Student: Which surface of the target does this binder cover?

Tutor: The target is an S24 family peptidase from Enterobacteriaceae. The 71-residue minibinder pairs with an exposed strand edge and covers the neighboring aromatic and aliphatic side chains.

Student: The target sequence is: MGFPSPATDYIEERISLDKRLIAHPSATYFMRAGNSYWRAGIQQGALLIVDRATTPCDGSVVVCKLAGEFHIRRFRTHPYKHLESLDGDGRKDRINTEDDDGIFGVVIHAVNDMRMMEFDDNPVM

The starting binder is: SLDYDSLYSRNLYFQVGDVYVELPERIRKELARLFADKPDSARVEYKDGVLTAYINDEPVKEFDMEDFLSR

Folding the sequences together gives this model.
Amino acid sequence: MGFPSPATDYIEERISLDKRLIAHPSATYFMRAGNSYWRAGIQQGALLIVDRATTPCDGSVVVCKLAGEFHIRRFRTHPYKHLESLDGDGRKDRINTEDDDGIFGVVIHAVNDMRMMEFDDNPVM
Amino acid sequence: SLDYDSLYSRNLYFQVGDVYVELPERIRKELARLFADKPDSARVEYKDGVLTAYINDEPVKEFDMEDFLSR
Repeated sequence: MGFPSPATDYIEERISLDKRLIAHPSATYFMRAGNSYWRAGIQQGALLIVDRATTPCDGSVVVCKLAGEFHIRRFRTHPYKHLESLDGDGRKDRINTEDDDGIFGVVIHAVNDMRMMEFDDNPVM
Repeated sequence: SLDYDSLYSRNLYFQVGDVYVELPERIRKELARLFADKPDSARVEYKDGVLTAYINDEPVKEFDMEDFLSR
């Protein structure tokens, strides 16, 4: 088989983002960032692709449950397992599994909406 | 365009702390039916595992979200 025709290349290039971005469809949640998280390049309102089947490693951006609320943090394993803030001064939170705290899923992709008009109403509203 | 900033945009997500979680398709479809008459105000609110739909500030439907958001 030689090189594909231009039409074949066009078809390959317009494969849906599901195939490109979704690693585990049945374990994937779509979320929007309620705040900006500049340390990870996430703008307020960004589309987050959250995968519950991916094991977090050091440096993973995660959605976590802290005191009953979802937050976006960076997971760290050194010097101990903790969650770093992605804004401000990098505040650290220890993971307390006894209080139902924990990692909900890994943010495998974040997509900033550069047009703003599709979501120019604040999504937190 | 701006149609996404209307009632339908607000009904695609529900807030849990610092994030907005996309509603499951089943719930989006039910909300579309509930809000079909285009009331003056419509919203959803999540608290303690329950999503509540309001029309004109009156609760009209509750959805149990525990299994959807459980660890």

How is each mutant judged?

Tutor: Against the incumbent, the best design so far. Structures and outcomes alike are computed, with no assay behind any verdict.

Student: I'd be obliged if you could tell me whether Asp5Asn with Asp18Asn improves affinity. The binder's helical Asp5 has no lasting contact, while its loop Asp18 pairs backbones with target Gly34 and Phe70, and hydrogen-bonds to and rests against His71.

Tutor: No, predicted affinity is steady, so the incumbent stays. Asn18 keeps those hydrogen bonds, suggesting the charge is dispensable.

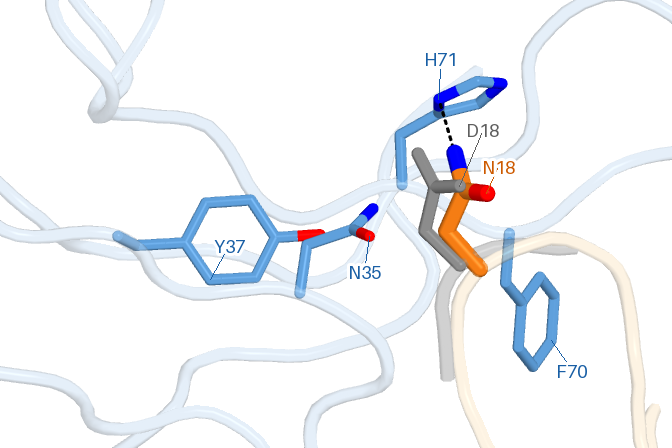
Asp18Asn, old side chain gray and new orange, with target Tyr37, Phe70 and His71 in blue. These views use one predicted model apiece and draw its polar contacts as dashes; the description keeps to bonds found in a majority of the models.

Student: What's the binding verdict on Gly17Asn with Asp18Asn? Gly17, in the same loop, makes a backbone hydrogen bond to target Glu69.

Tutor: Unfavorable: much weaker predicted binding, with no reliable placement of the binder. Since Asp18Asn is tolerated in the previous mutant, suspicion falls on position 17, where the turn may need glycine's backbone freedom.

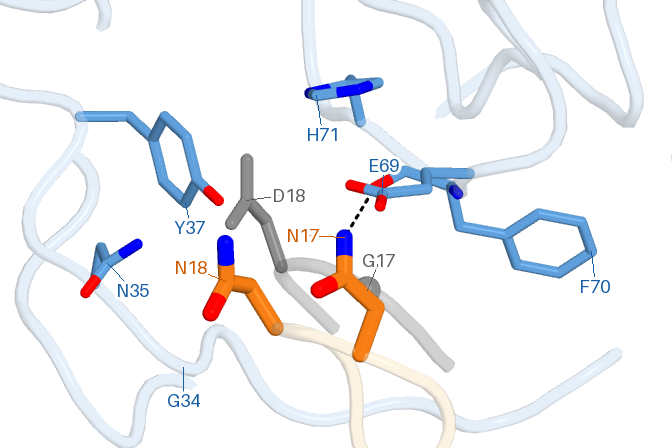
Gly17Asn and Asp18Asn with target Gly34, Glu69, Phe70 and His71.

Student: Tighter or looser after Asp5Leu with Gly17Pro, changing the idle helix position and that same glycine?

Tutor: Far looser, as modelled, and the complex is uncertain. Proline restricts the backbone and lacks an amide hydrogen, which fits a need for glycine, though Leu5 isn't tested separately.

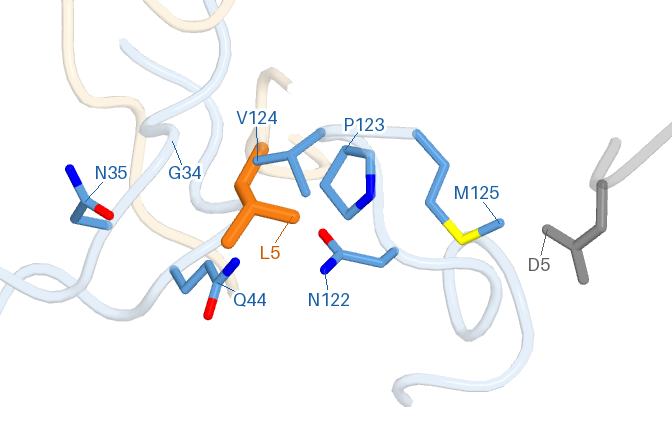
Asp5Leu, overlaid on the earlier pose, with target Asn35, Val124 and Met125.

Student: Gain, loss or no change from Asp5Asn with Arg71Lys? Asp5 has no partner, and the binder's terminal Arg71 only grazes target Arg52.

Tutor: No real change is predicted. Asn5 stays free and Lys71 grazes the same residue, as seems reasonable for mild changes at the periphery. Neither is kept.

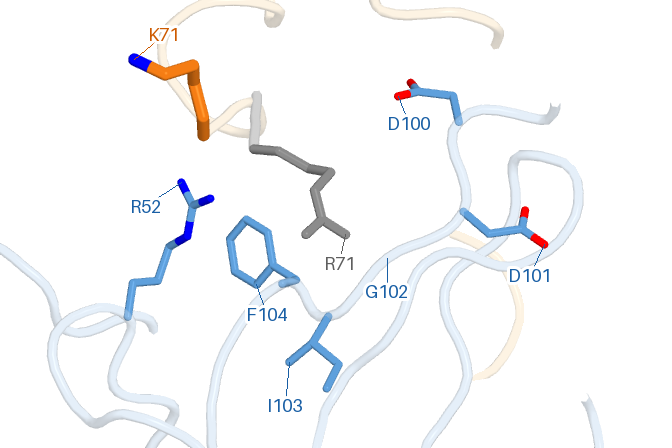
Arg71Lys with target Arg52 and Phe104.

Student: Does Asp18Val with Tyr20Arg improve affinity? Asp18 holds target Gly34, Phe70 and His71. Tyr20, on the binder's second strand, pairs backbones with target Arg32 and lies against Gly34.

Tutor: No, predicted affinity drops sharply, leaving no trustworthy pose. Branched valine may strain the turn, or arginine may repel target Arg32, but the two can't be separated.

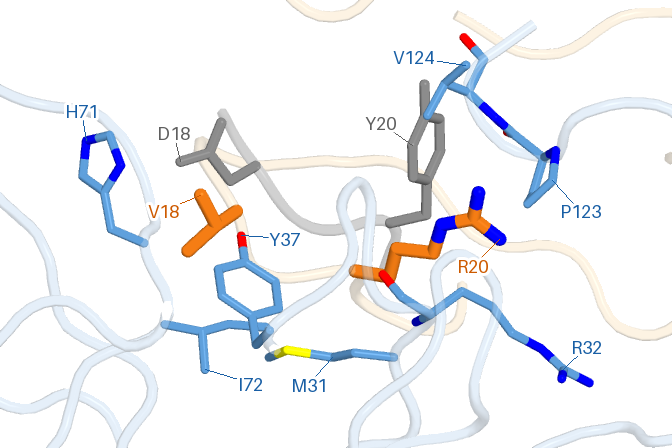
Asp18Val and Tyr20Arg, overlaid on the earlier pose, with target Arg32, Tyr37 and His71.

Student: What's the verdict on Val16Ile with Glu22Met? Val16, on the first strand, touches target Phe70. Glu22, on the second, pairs backbones with target Phe30 and leans against it.

Tutor: Favorable: stronger predicted binding, making this the incumbent. Ile16 touches target Glu69 as well as Phe70, and Met22 keeps the Phe30 contacts. The binder shifts, and its Leu69 reaches target Arg52 and Phe104. Extra nonpolar surface beside aromatic rings may help at either position.

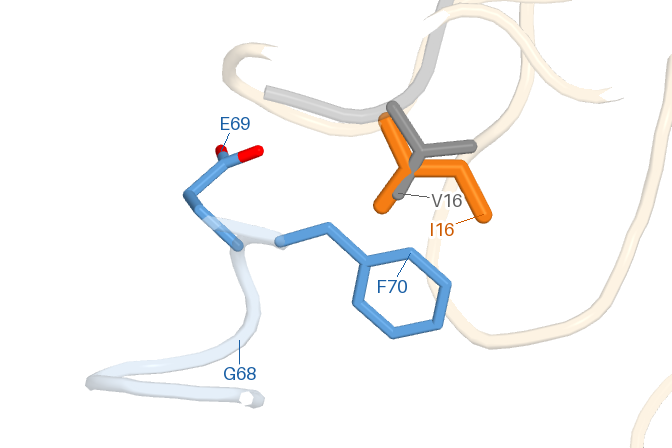
Val16Ile with target Gly68, Glu69 and Phe70.

Student: Tighter or looser after Phe68Ile with Leu69Phe? In the binder's tail, Phe68 rests on target Tyr29 and Leu69 on Phe104, with backbone hydrogen bonds to Tyr29 and Arg52 respectively.

Tutor: Much looser, by prediction. Phe69 touches target Tyr29, Phe70 and Phe104, but Ile68 loses steady contact. Added packing at 69 apparently can't replace the ring at 68.

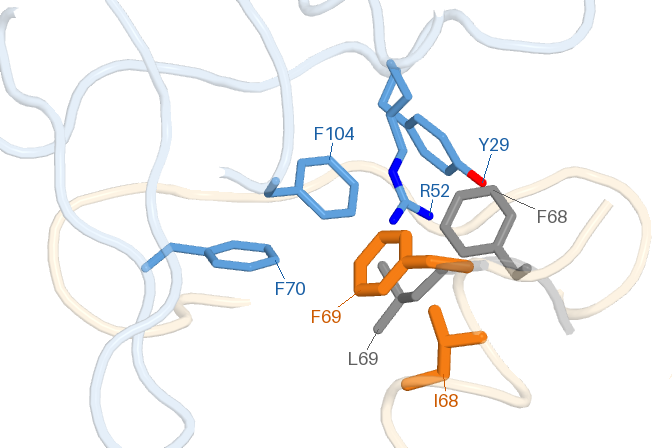
Phe68Ile and Leu69Phe with target Tyr29, Arg52, Phe70 and Phe104.

Student: Gain, loss or no change from Asp18Gln with Leu69Asp? The old side chains meet target His71 and Phe104 respectively.

Tutor: A large predicted loss. Gln18 hydrogen-bonds to target Tyr37 instead of His71, and Asp69 moves to target Ser26 and Tyr29. In the shifted pose, binder Phe68 loses its hydrogen bond. A carboxylate probably suits leucine's oily site poorly, though Gln18 may contribute.

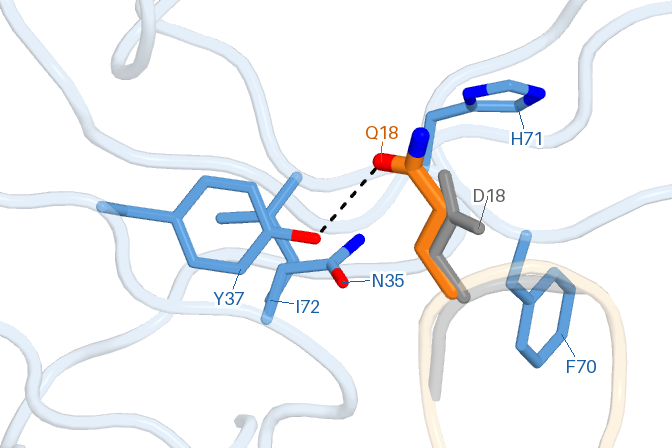
Asp18Gln with target Tyr37, Phe70 and His71.

Student: Could you tell me whether Leu12Asn with Ile16Lys improves affinity? Helical Leu12 has no regular partner, and Ile16 touches target Glu69 and Phe70.

Tutor: Yes, predicted affinity improves, and both carry forward. Lys16 still lies against target Phe70 and hydrogen-bonds to Gly68's backbone, plausibly using both its nonpolar stem and its amine. Asn12 stays free, but a shift brings binder Leu2 and Leu7 onto the target, so the credit is uncertain.

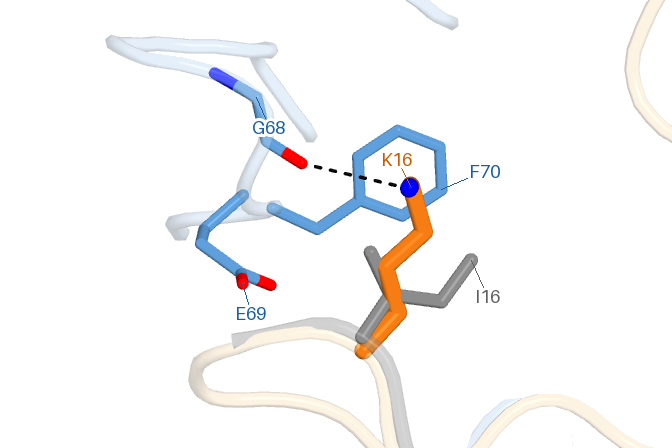
Ile16Lys with target Gly68, Glu69 and Phe70.

Student: What's the verdict on Phe68Ile with Arg71Leu? Both old residues now touch and hydrogen-bond to target Tyr29, and Arg71 has a backbone bond to target Arg52.

Tutor: Unfavorable: much weaker computed binding. Ile68 only brushes Tyr29, while Leu71 moves to target Lys65 and Phe104. Both mutants containing Ile68 fare badly, suggesting that Tyr29 favors an aromatic partner there.

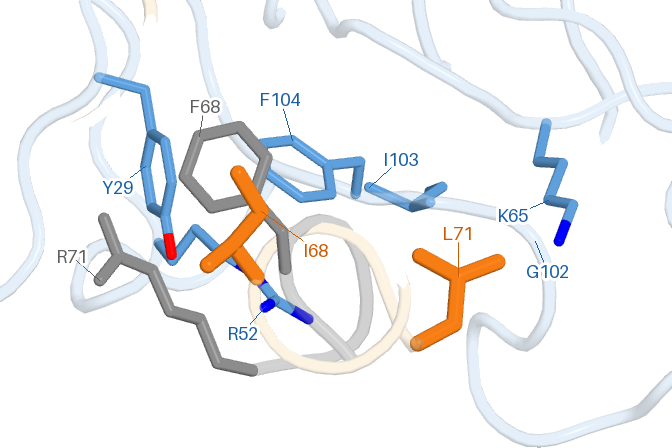
Phe68Ile and Arg71Leu, the old binder overlaid on the new pose, with target Tyr29, Lys65 and Phe104.

Student: Tighter or looser after Lys16Glu with Leu69Ala? Lys16 meets target Gly68 and Phe70, and Leu69 now nestles among target Tyr29, Phe70 and Phe104.

Tutor: Far looser in the prediction. Glu16 forms a salt bridge with target Lys65 but loses the Gly68 bond, Ala69 merely skims Lys65, and binder Tyr13, Gly17 and Phe68 lose hydrogen bonds. One charge pair apparently can't offset those losses and a vacated aromatic patch.

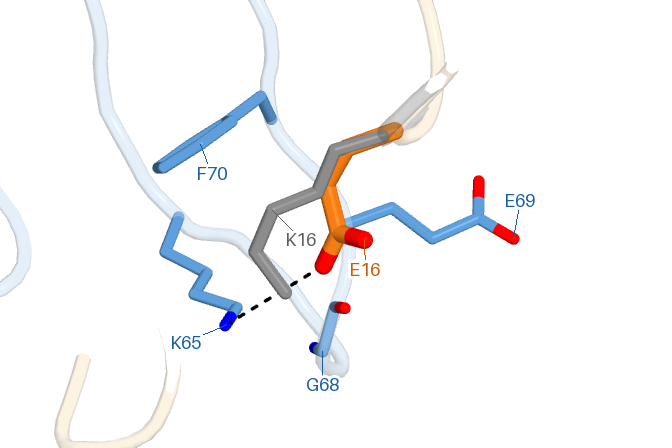
Lys16Glu with target Lys65, Gly68 and Phe70.

Student: Gain, loss or no change from Asp5Lys with Ser9Leu? Neither helix residue has a steady target contact.

Tutor: A predicted gain, and a new incumbent. Lys5 lies against target Phe119, and Leu9 against Val124 and Met125. The pose shifts, releasing binder Leu2 and Leu7. The longer side chains probably let the helix engage the target's nonpolar tail, though their shares are unknown.

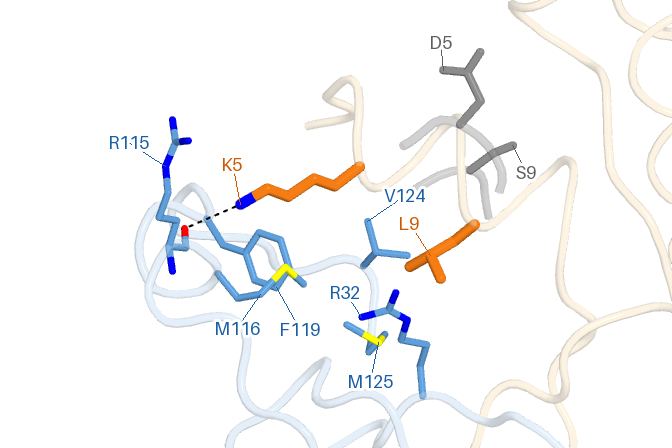
Asp5Lys and Ser9Leu, the old binder overlaid on the new pose, with target Phe119, Val124 and Met125.

Student: Does Lys16Glu with Ser70Glu improve affinity? Lys16 still meets target Gly68 and Phe70, while Ser70, in the binder's tail, brushes target Tyr29 and Arg52.

Tutor: No, predicted affinity drops steeply, with no dependable pose to explain why. Glu16 features in two heavy losses, which casts suspicion on it without isolating it.

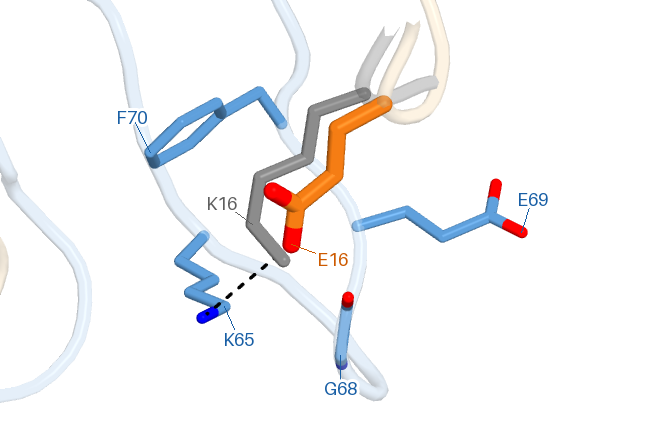
Lys16Glu with target Lys65, Gly68, Glu69 and Phe70.

Student: What's the verdict on Lys16Arg with Val19Ile? Besides that lysine, this changes a second-strand valine touching target Met31, Phe70 and Ile72.

Tutor: Unfavorable: weaker predicted binding. Arg16 trades the Gly68 bond for backbone pairing with target Phe70 and approaches positively charged Lys65. Ile19 adds target Val63 and His71, but binder Asp18 and Leu69 lose some packing. Repulsion, crowding or both may be responsible.

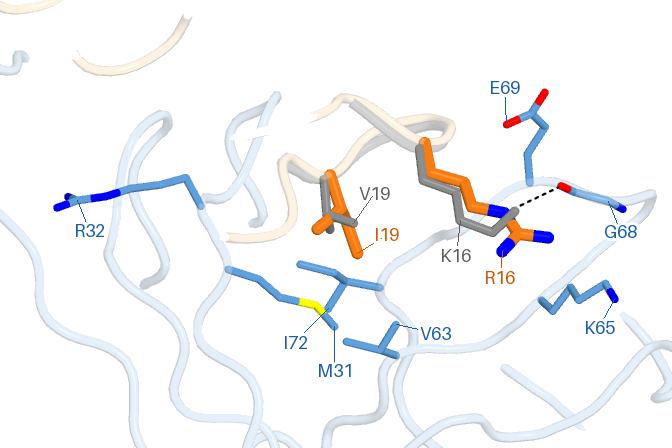
Lys16Arg and Val19Ile with target Met31, Val63, Lys65 and Ile72.

Student: Tighter or looser after Asp3Leu with Val21Ala? Asp3, near the binder's start, lacks a partner, and second-strand Val21 touches target Met31 and Phe70.

Tutor: Much looser, as computed. Leu3 stays free, Ala21 no longer reaches Phe70, and the pose shifts. The likeliest cause is a gap in the hydrophobic center of the interface.

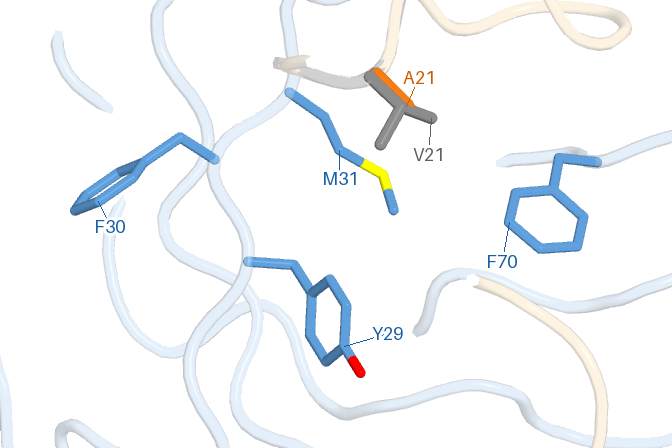
Val21Ala with target Met31 and Phe70.

Student: Gain, loss or no change from Ser6Gly with Phe68Trp? Helical Ser6 has no lasting contact, and Phe68 holds target Tyr29.

Tutor: A predicted loss. Trp68 keeps the Tyr29 contacts, but binder Tyr20 leaves target Met125, and binder Leu69 leaves target Phe70. The larger ring may disturb nearby packing, or Gly6, still without a partner, may loosen the helix.

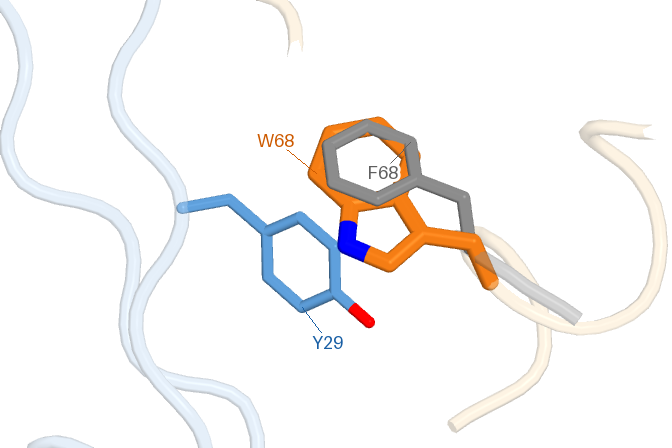
Phe68Trp with target Tyr29.

Student: Could you tell me whether Lys16Tyr with Asp18Ile improves affinity? Lys16 bonds to target Gly68, and Asp18 to target Gly34, Phe70 and His71.

Tutor: No, predicted affinity drops greatly. Tyr16 keeps lysine's contacts and adds others, but Ile18 retains only the Gly34 bond, and binder Gly17 releases target Glu69. As with valine, branching close to the backbone may distort this turn.

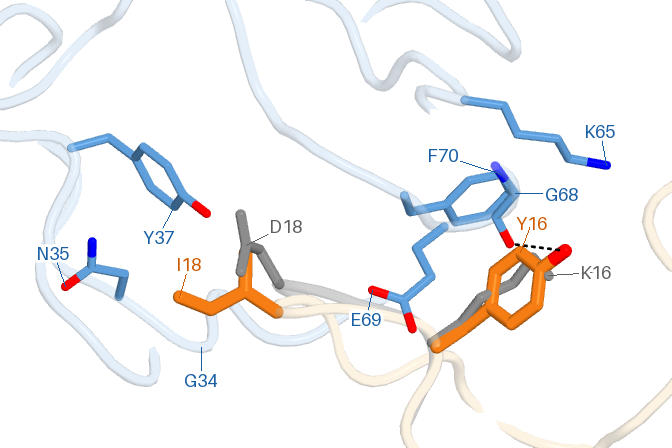
Lys16Tyr and Asp18Ile with target Gly34, Gly68, Glu69 and Phe70.

Student: What's the verdict on Ser1Thr with Leu69Tyr? Terminal Ser1 is free, while Leu69 sits in the aromatic patch and makes a backbone bond to target Arg52.

Tutor: Unfavorable: far weaker predicted binding. Thr1 stays free. In a shifted pose, Tyr69 keeps target Tyr29 and Phe104 but loses Phe70 and Arg52, so its rigid, polar-tipped ring probably fits poorly.

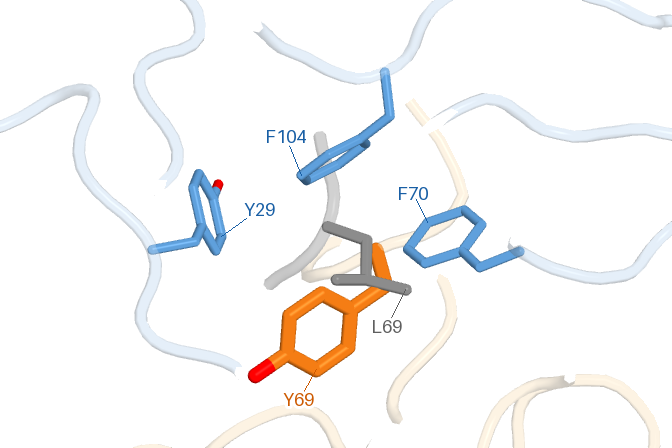
Leu69Tyr with target Tyr29, Phe70 and Phe104.

Student: Which design comes out best overall?

Tutor: The one carrying Asp5Lys, Ser9Leu, Leu12Asn, Val16Lys (by way of isoleucine) and Glu22Met. It has a confident modelled interface and is predicted to bind far better than the start. Its sequence is: SLDYKSLYLRNNYFQKGDVYVMLPERIRKELARLFADKPDSARVEYKDGVLTAYINDEPVKEFDMEDFLSR

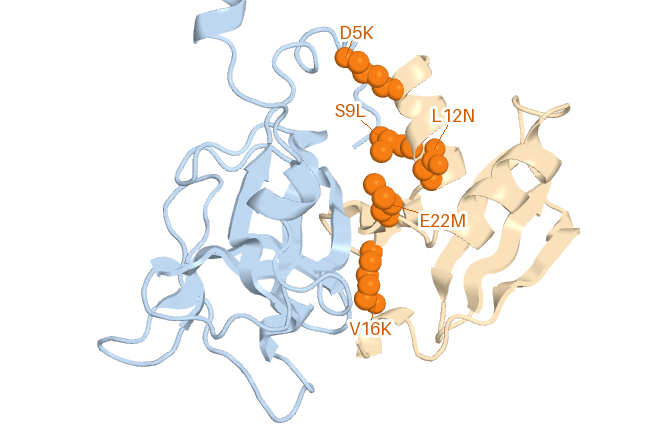
The final complex, target pale blue and binder pale orange, with side chains that differ from the start as orange spheres.

Student: So what does this target want from a binder?

Tutor: The predictions favor a strand whose positions 20 and 22 pair with the backbone of target Arg32 and Phe30, with valines at 19 and 21 covering target Met31 and Phe70. The preceding turn does best with glycine at 17 and aspartate or asparagine at 18, bonding to target His71. Lysine at 16 suits target Gly68 and Phe70, and methionine at 22 sits well on Phe30. In the binder's tail, they favor Phe68 against target Tyr29 and Leu69 in the aromatic patch. In its helix, they favor long side chains at 5 and 9 reaching target Phe119, Val124 and Met125.

Because the substitutions come in pairs, single-position lessons are inferences. Still, the predictions argue against replacing binder Gly17, putting valine or isoleucine at 18 or glutamate at 16, shrinking Val21, swapping Phe68 for isoleucine or tryptophan, and making position 69 tiny, acidic or aromatic.